The target is the N-terminal domain of a glutathione S-transferase from Alphaproteobacteria.

Target sequence: MPGQVTIWTYDWVPKAPRGYVRDLRLRWALEEAGIGYAVATVPFDDRGPDHLARQPFAQVPFLDDGDIRIFESGACLLHLAEKSEALMPREPQEKADTLQWFVAALNSVEMVTVPWWFIDMSGQAENLLAGWMQQRFERLEAVLETREWLAATCFTVADIMMSDVLRIPNDLGKLENYPALGAYVARSCSRPAFRKARRDQLAHFEAADAAKAQARN

Starting minibinder: REELREFLRSVLEELREDNGDDDEDEEEIEERVEMLEYMFVQFEDIARFLFSVIVRRFRRRRRSR

Folding the sequences together gives this model.
């Protein structure tokens, strides 16, 4: 019997990061695929041995699918993509393109944008990674000037990953000079599956606010 | 964790004053504190490394003035 997919995220996070916690990627993929799922949690305030047994870098998300246990949001998404043509094309070249852009979103773009984001939040007058990040955006802009979706003629899991990666600098105004990228992120985030996934993550953390406020006092 | 929040707020206030940027309001600073708190949990190793580099460079710059 196919088991229900369970996604694992924090029980609660502060308000500012809500909408950016990476279980959003999994929620989005599951909504696109029409796959039901449950949500389980690990403590935000205390990352103990049970968490480390599932995610050795003490991060979220991770996923259960029957007896299968997977950490890394990228690996989780590729696992879900095996289940749905909504996420992964079957045509061999489009599948290869989806995989290459999916990995590029993580290893060529997010590898820059996450440390850039940290430096930006720290209030530094100059962000030494800004030039590197801008070079990545320039190259992506050229690619997306002639495409609706990144890897295939239809939306794929590569678009989930790339647009979620780009959403952070977009929300900080950093795609203003890259109109194809801005339009791409807007197009991706206008999808009903994204809107539901984001709404559900926000509701998940908001529901925990009263209990967390008591514990932090 | 409350100690982390107060530490982050203190460093961000010092960085803001040193940069001469006083147009950030208290709500904006709180959002940065919340985001950095999240990053110290979710991206612990890189957050600790980058923040130590930033703080060390900031304090060296203040002393060399």

All structures here are computed, and every verdict on binding comes from a predicted score, not a measurement.

Candidate 1 puts Q42V+F43K+R57V into the starting binder. Q42 hydrogen-bonds with the target's Y10, Q59 and V60, F43 rests against target R22 and V114, and R57 only grazes target L128. It comes out far behind in the prediction, so the start remains the running best. No reliable bound structure emerges. Losing the hydrogen-bonding glutamine and putting a lysine beside a target arginine are both plausible causes.

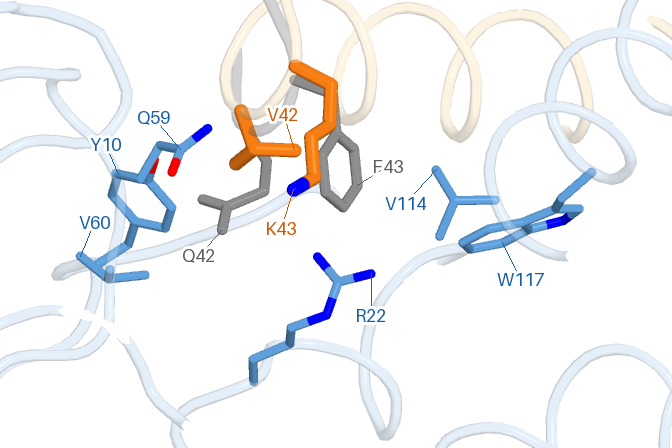
Q42V+F43K near target Y10, R22, Q59 and V114, with old side chains gray, new ones orange and target residues blue. These views use one predicted model apiece and draw its polar contacts as dashes; the description keeps to bonds found in a majority of the models.

Candidate 2 is M35K+E44Q. On binder helix 2, M35 nestles among the target's A16, P17, Y20, W117 and M121, while E44 on helix 3 forms a salt bridge with target R47. The pair is inferior by the score and is dropped. K35 loses target P17 and Y20, and Q44 trades the salt bridge for hydrogen bonds to the target backbone at F57 and A58. A charge probably suits that greasy pocket poorly, though the missing ion pair may also matter.

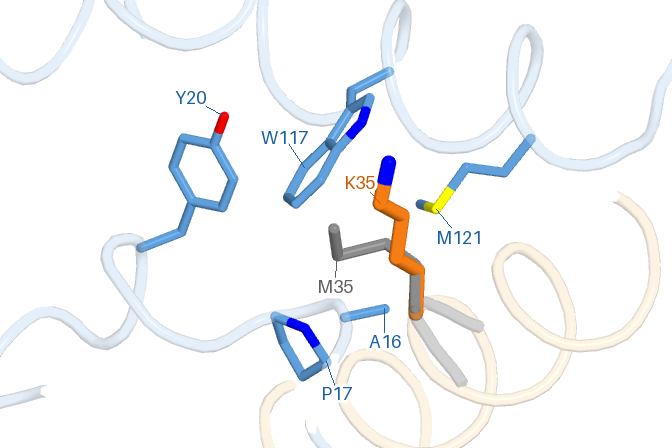
M35K among target A16, P17, Y20, W117 and M121.

Candidate 3 combines L15N+V41L+R57W. V41, late in helix 2, sits against target Y10, F44 and R47, whereas L15 and R57 make only glancing contact. This one falls far behind the running best in the prediction. L41 keeps target F44 and its backbone hydrogen bond to target R47 but loses Y10. N15 bonds to the backbone of target S122, and W57 finds no lasting partner. Leucine may be too long for the space valine fills.

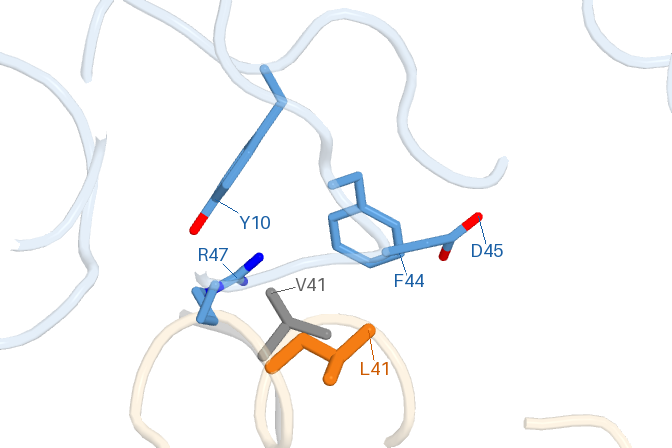
V41L beside target Y10, F44, D45 and R47.

Candidate 4 makes two helix 2 swaps, R32E+E37D. R32 hydrogen-bonds to the target backbone at D120 and M121, and E37 lies against target P14 and F44 while pairing with target R216. By the score it is far inferior, and it cannot be placed on the target with confidence. I suspect R32E, since glutamate cannot donate hydrogen bonds to backbone carbonyls and would bring negative charge near target D120.

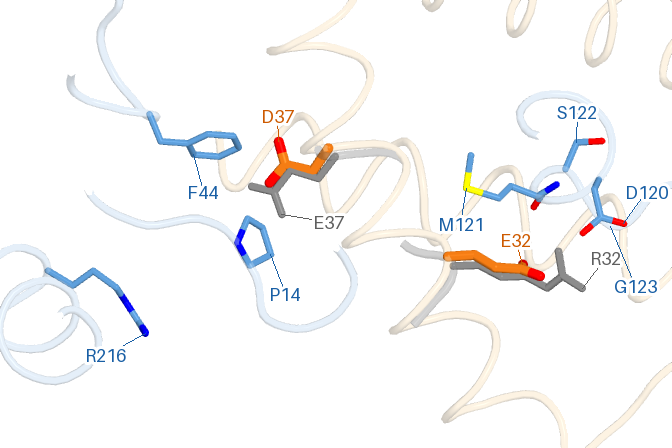
R32E+E37D with target P14, F44, D120, M121 and R216.

Candidate 5 is L15V+M35I+I54V. L15 on helix 1 skims target S122 and Q124, M35 fills the pocket around target P17 and W117, and I54 on helix 3 leans on target F118 and Q124. It comes out ahead in the prediction and becomes the running best, with all three swaps carried forward. V15 now meets target G123, V54 meets target I119, and I35 keeps the pocket contacts except target Y20. Isoleucine preserves the hydrophobic character that lysine gave up and is less flexible than methionine, which may help, but no single swap can take the credit.

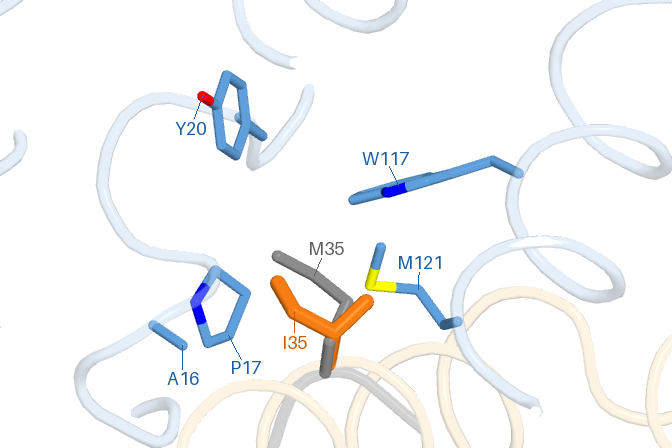
M35I among target A16, P17, Y20, W117 and M121.

Candidate 6 adds E34D+I46L. E34 on helix 2 touches target P14 and A16 and hydrogen-bonds to the target backbone at K15 and A16, while I46 on helix 3 has no consistent contact. The result is superior by the score, so both swaps join the running best. D34 makes the same contacts, and L46 reaches target P115. The gain could come from a shorter acid holding the loop with less freedom to lose, from the added hydrophobic contact, or from both.

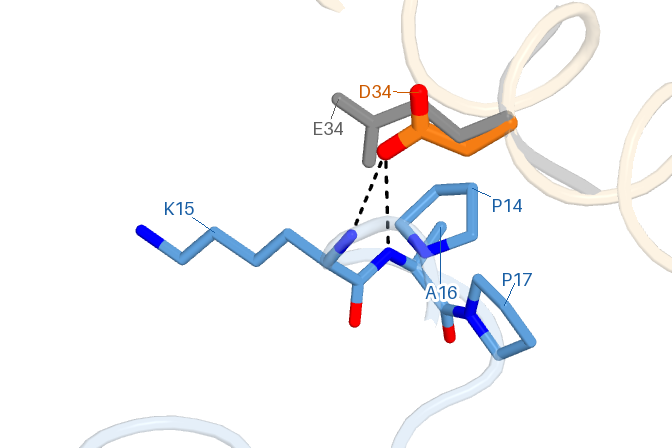
E34D at the target loop of P14, K15, A16 and P17.

Candidate 7 tries E31I+M39F, both on helix 2. E31 just brushes target A16, and M39 lies on target V114, W117 and F118. The prediction puts it about level with the running best, which stays. I31 is just as peripheral and F39 covers the same residues, suggesting that this hydrophobic patch accepts a ring as readily as a methionine.

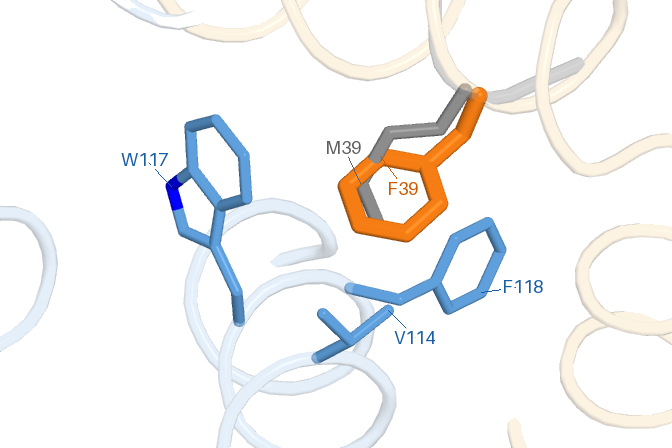
M39F against target V114, W117 and F118.

Candidate 8 is E31I+E37D. Again E31 hardly reaches target A16, while E37 touches target P14 and F44 and sits near the like charge of target D45. The score is essentially unchanged, and neither swap is kept. D37 retains target P14 but withdraws from both F44 and D45, so lost packing may be offset by less repulsion. This tolerance strengthens the suspicion against R32E in candidate 4.

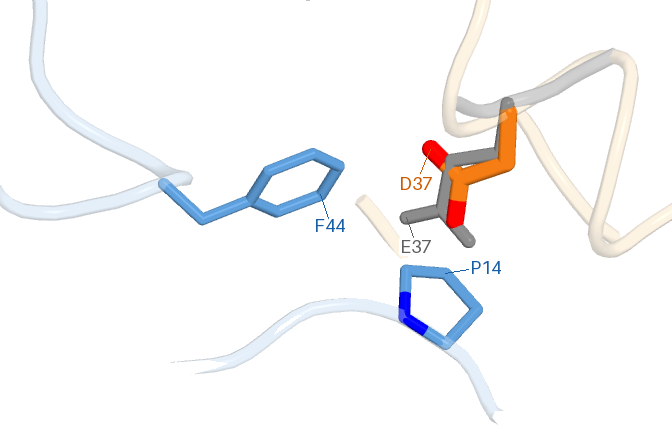
E37D next to target P14 and F44.

Candidate 9 carries D18V+M39F+R61K. D18 on helix 1 and R61 on helix 3 have no regular target partners, and M39 covers target V114, W117 and F118. It roughly ties in the prediction, leaving the running best in place. V18 and K61 stay off the interface, and F39 again matches the methionine's contacts, as expected if position 39 mainly needs hydrophobic bulk.

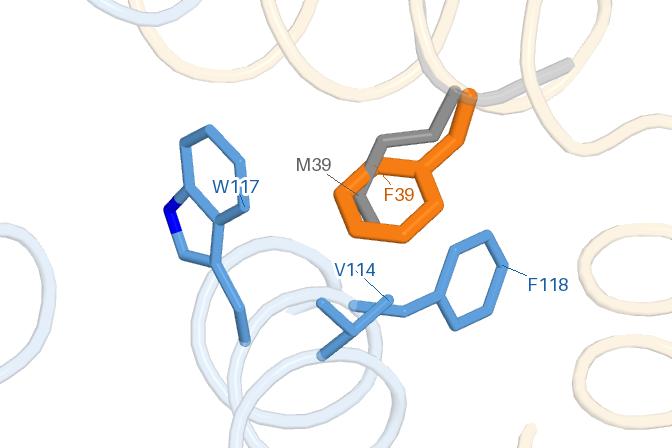
M39F with target V114, W117 and F118.

Candidate 10 is D34L+E37D+L46Q. D34 holds the target backbone at K15 and A16, E37 contacts target P14 and F44, and L46 rests on target P115. This combination is far inferior by the score. L34 still touches the loop but cannot hydrogen-bond through its side chain, D37 makes only faint contact, and Q46 leaves target P115. Since E37D is tolerated in candidate 8, the other two swaps are the likelier causes.

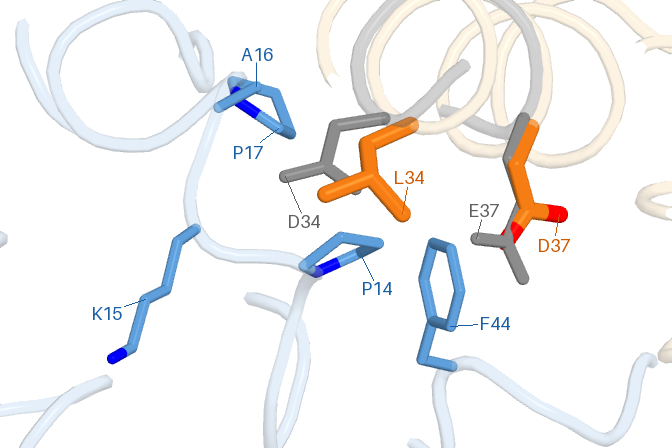
D34L+E37D near target P14, K15, A16, P17 and F44.

Candidate 11 brings D23E+R57N, in a binder loop and on helix 3 respectively. Neither old residue steadily contacts the target in the running best. The prediction hardly moves, and the swaps are left out. E23 remains unengaged and N57 merely grazes target L128, so these positions probably contribute little.

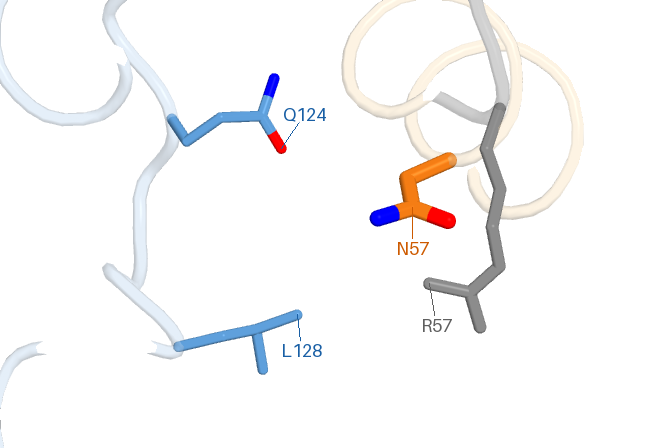
R57N near target Q124 and L128.

Candidate 12 is R32M+Y38K+V54S. R32 bonds to the target backbone at D120 and M121, Y38 on helix 2 tucks against target V13, P17 and V21, and V54 here touches target I119 and Q124. It comes out far behind in the prediction, with no trustworthy placement to inspect. Any of the swaps could hurt: methionine lacks arginine's hydrogen-bond donors, lysine brings charge to a nonpolar site, and serine offers less hydrophobic surface.

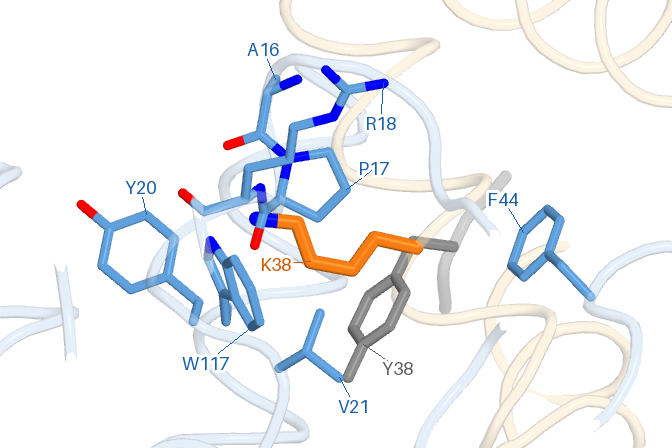
Y38K, overlaid on the earlier design's pose, with target A16, P17, Y20, V21 and W117.

Candidate 13 combines L12I+Y38K+L50V. L12 on helix 1 meets target S122, Y38 sits by target V13, P17 and V21, and L50 on helix 3 covers target P115 and F118. By the score it is far inferior to the running best, and its binding mode is unresolved. Y38K is shared with candidate 12, which points to a need for the ring, although that swap is never made alone.

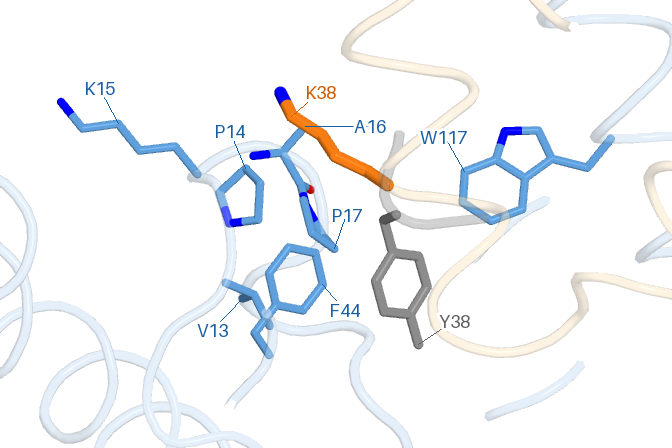
Y38K near target V13, P14, P17, F44 and W117.

Candidate 14 is E37M+V41W+A47Y. E37 touches target P14 and F44, V41 fits against target Y10 and F44, and A47 on helix 3 faces target F118. The prediction leaves it far behind. M37 makes little contact, Y47 stays on target F118, and W41 lies along target F44, D45 and R47, having lost Y10 just as L41 does. Binder E44 also loses its salt bridge, and binder F40 its contact with target F118. The large rings probably crowd a closely fitted surface.

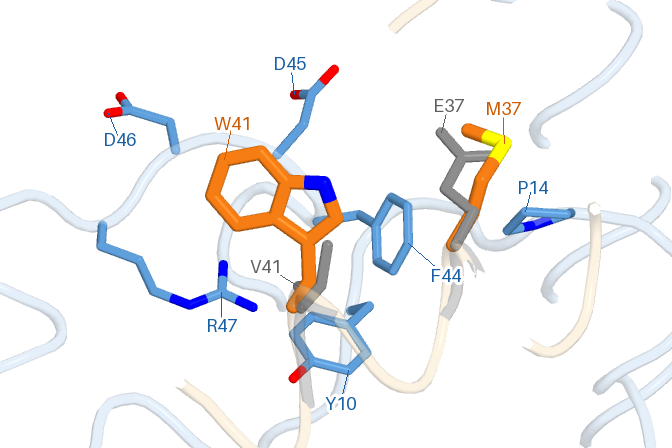
E37M+V41W with target Y10, P14, F44, D45 and R47.

Candidate 15 tries D34Q+F51M+V55Y. D34 bonds to the target backbone at K15 and A16. On helix 3, F51 leans on target F118 and V55 skims the surface nearby. It is about even by the score, so the running best stands. Q34 preserves the hydrogen bonds, M51 keeps target F118, and Y55 has no steady partner. Position 34 therefore seems to need a hydrogen-bond acceptor more than a negative charge.

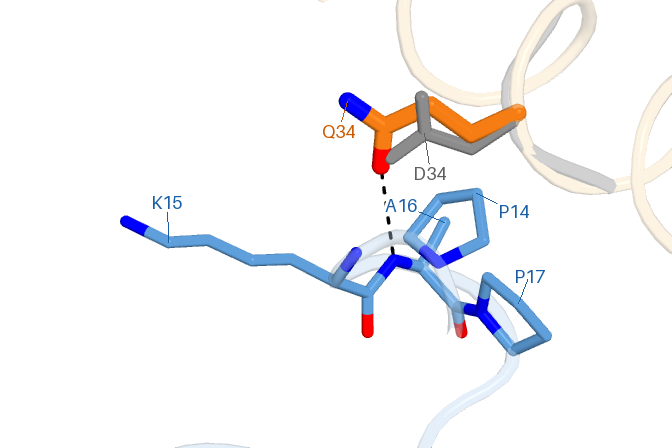
D34Q at target P14, K15, A16 and P17.

Candidate 16 is L12Y+N19W+F58L. On helix 1, L12 touches target S122 and N19 hydrogen-bonds to the backbone of target G123, while F58 on helix 3 brushes target Q124. It comes out behind in the prediction. Y12 spreads over target S122 and G123, W19 exchanges the hydrogen bond for contact with target A125, and L58 disengages. Binder R32 also loses its bond to target M121. The added packing apparently does not repay the lost hydrogen bonds.

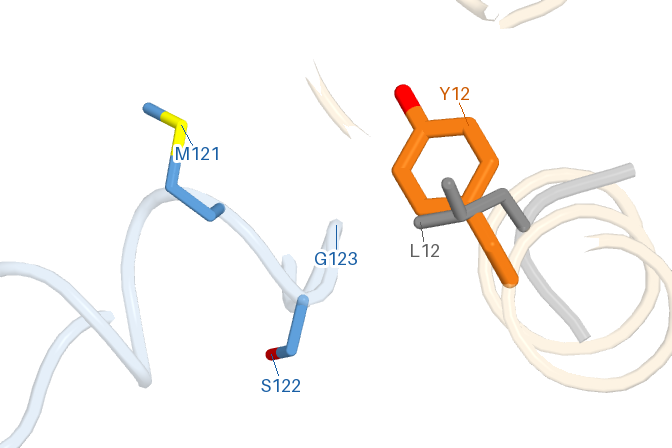
L12Y beside target M121, S122 and G123.

Candidate 17 makes D34S+F40V on helix 2, where D34 bonds to the target backbone at K15 and A16 and F40 rests on target F118. The pair is inferior by the score. S34 only skims the loop, V40 loses target F118, and binder Y38 slips off target V13. Both new side chains are probably too short to do the old jobs.

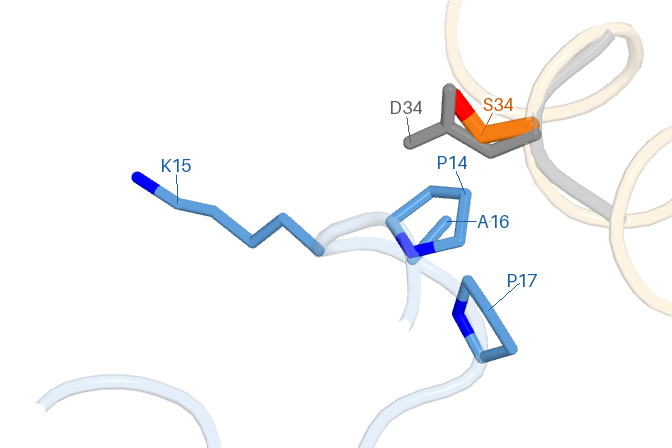
D34S at target P14, K15, A16 and P17.

The best design overall is candidate 6, which carries L15V+E34D+M35I+I46L+I54V. It is far superior to the start by the score, and its interface is predicted with confidence.

Final sequence: REELREFLRSVLEEVREDNGDDDEDEEEIEERVDILEYMFVQFEDLARFLFSVVVRRFRRRRRSR

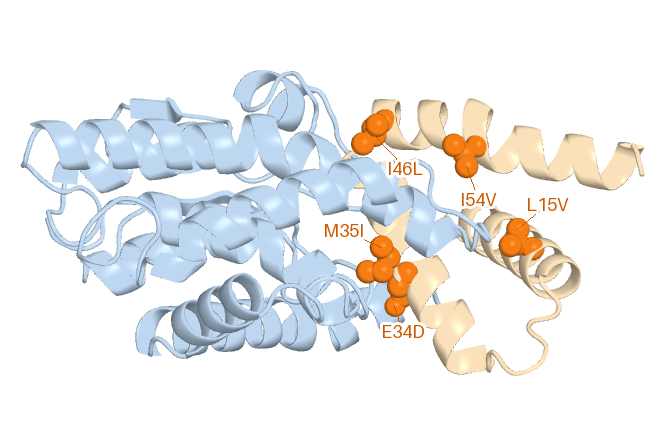
The final complex, with the target pale blue, the binder pale orange and side chains that differ from the start as orange spheres.

The predictions favor a binder whose helix 2 carries most of the interface, though the swaps come in groups and each position's role is an inference. Binder I35 and Y38 supply hydrophobic and aromatic packing around target P17. Binder L36, M39, F40, L46, A47, L50 and F51 cover the nonpolar face of the target helix around P115 and F118, with phenylalanine tolerated at binder position 39 and methionine at 51.

Around that core, they favor polar groups that reach the target's backbone: aspartate, glutamate or glutamine at binder position 34 for target K15 and A16, R32 for target D120 and M121, N19 for target G123, and Q42 for target V60 and the nearby Y10 side chain. A compact V41 against target Y10 and an E44 paired with target R47 also look worth keeping.

On the binder, the predictions argue against lysine at 35, 38 or 43, extra bulk at 41 or 47, a smaller side chain at 40, and swaps that give up the hydrogen bonds at 19, 32, 34 or 42.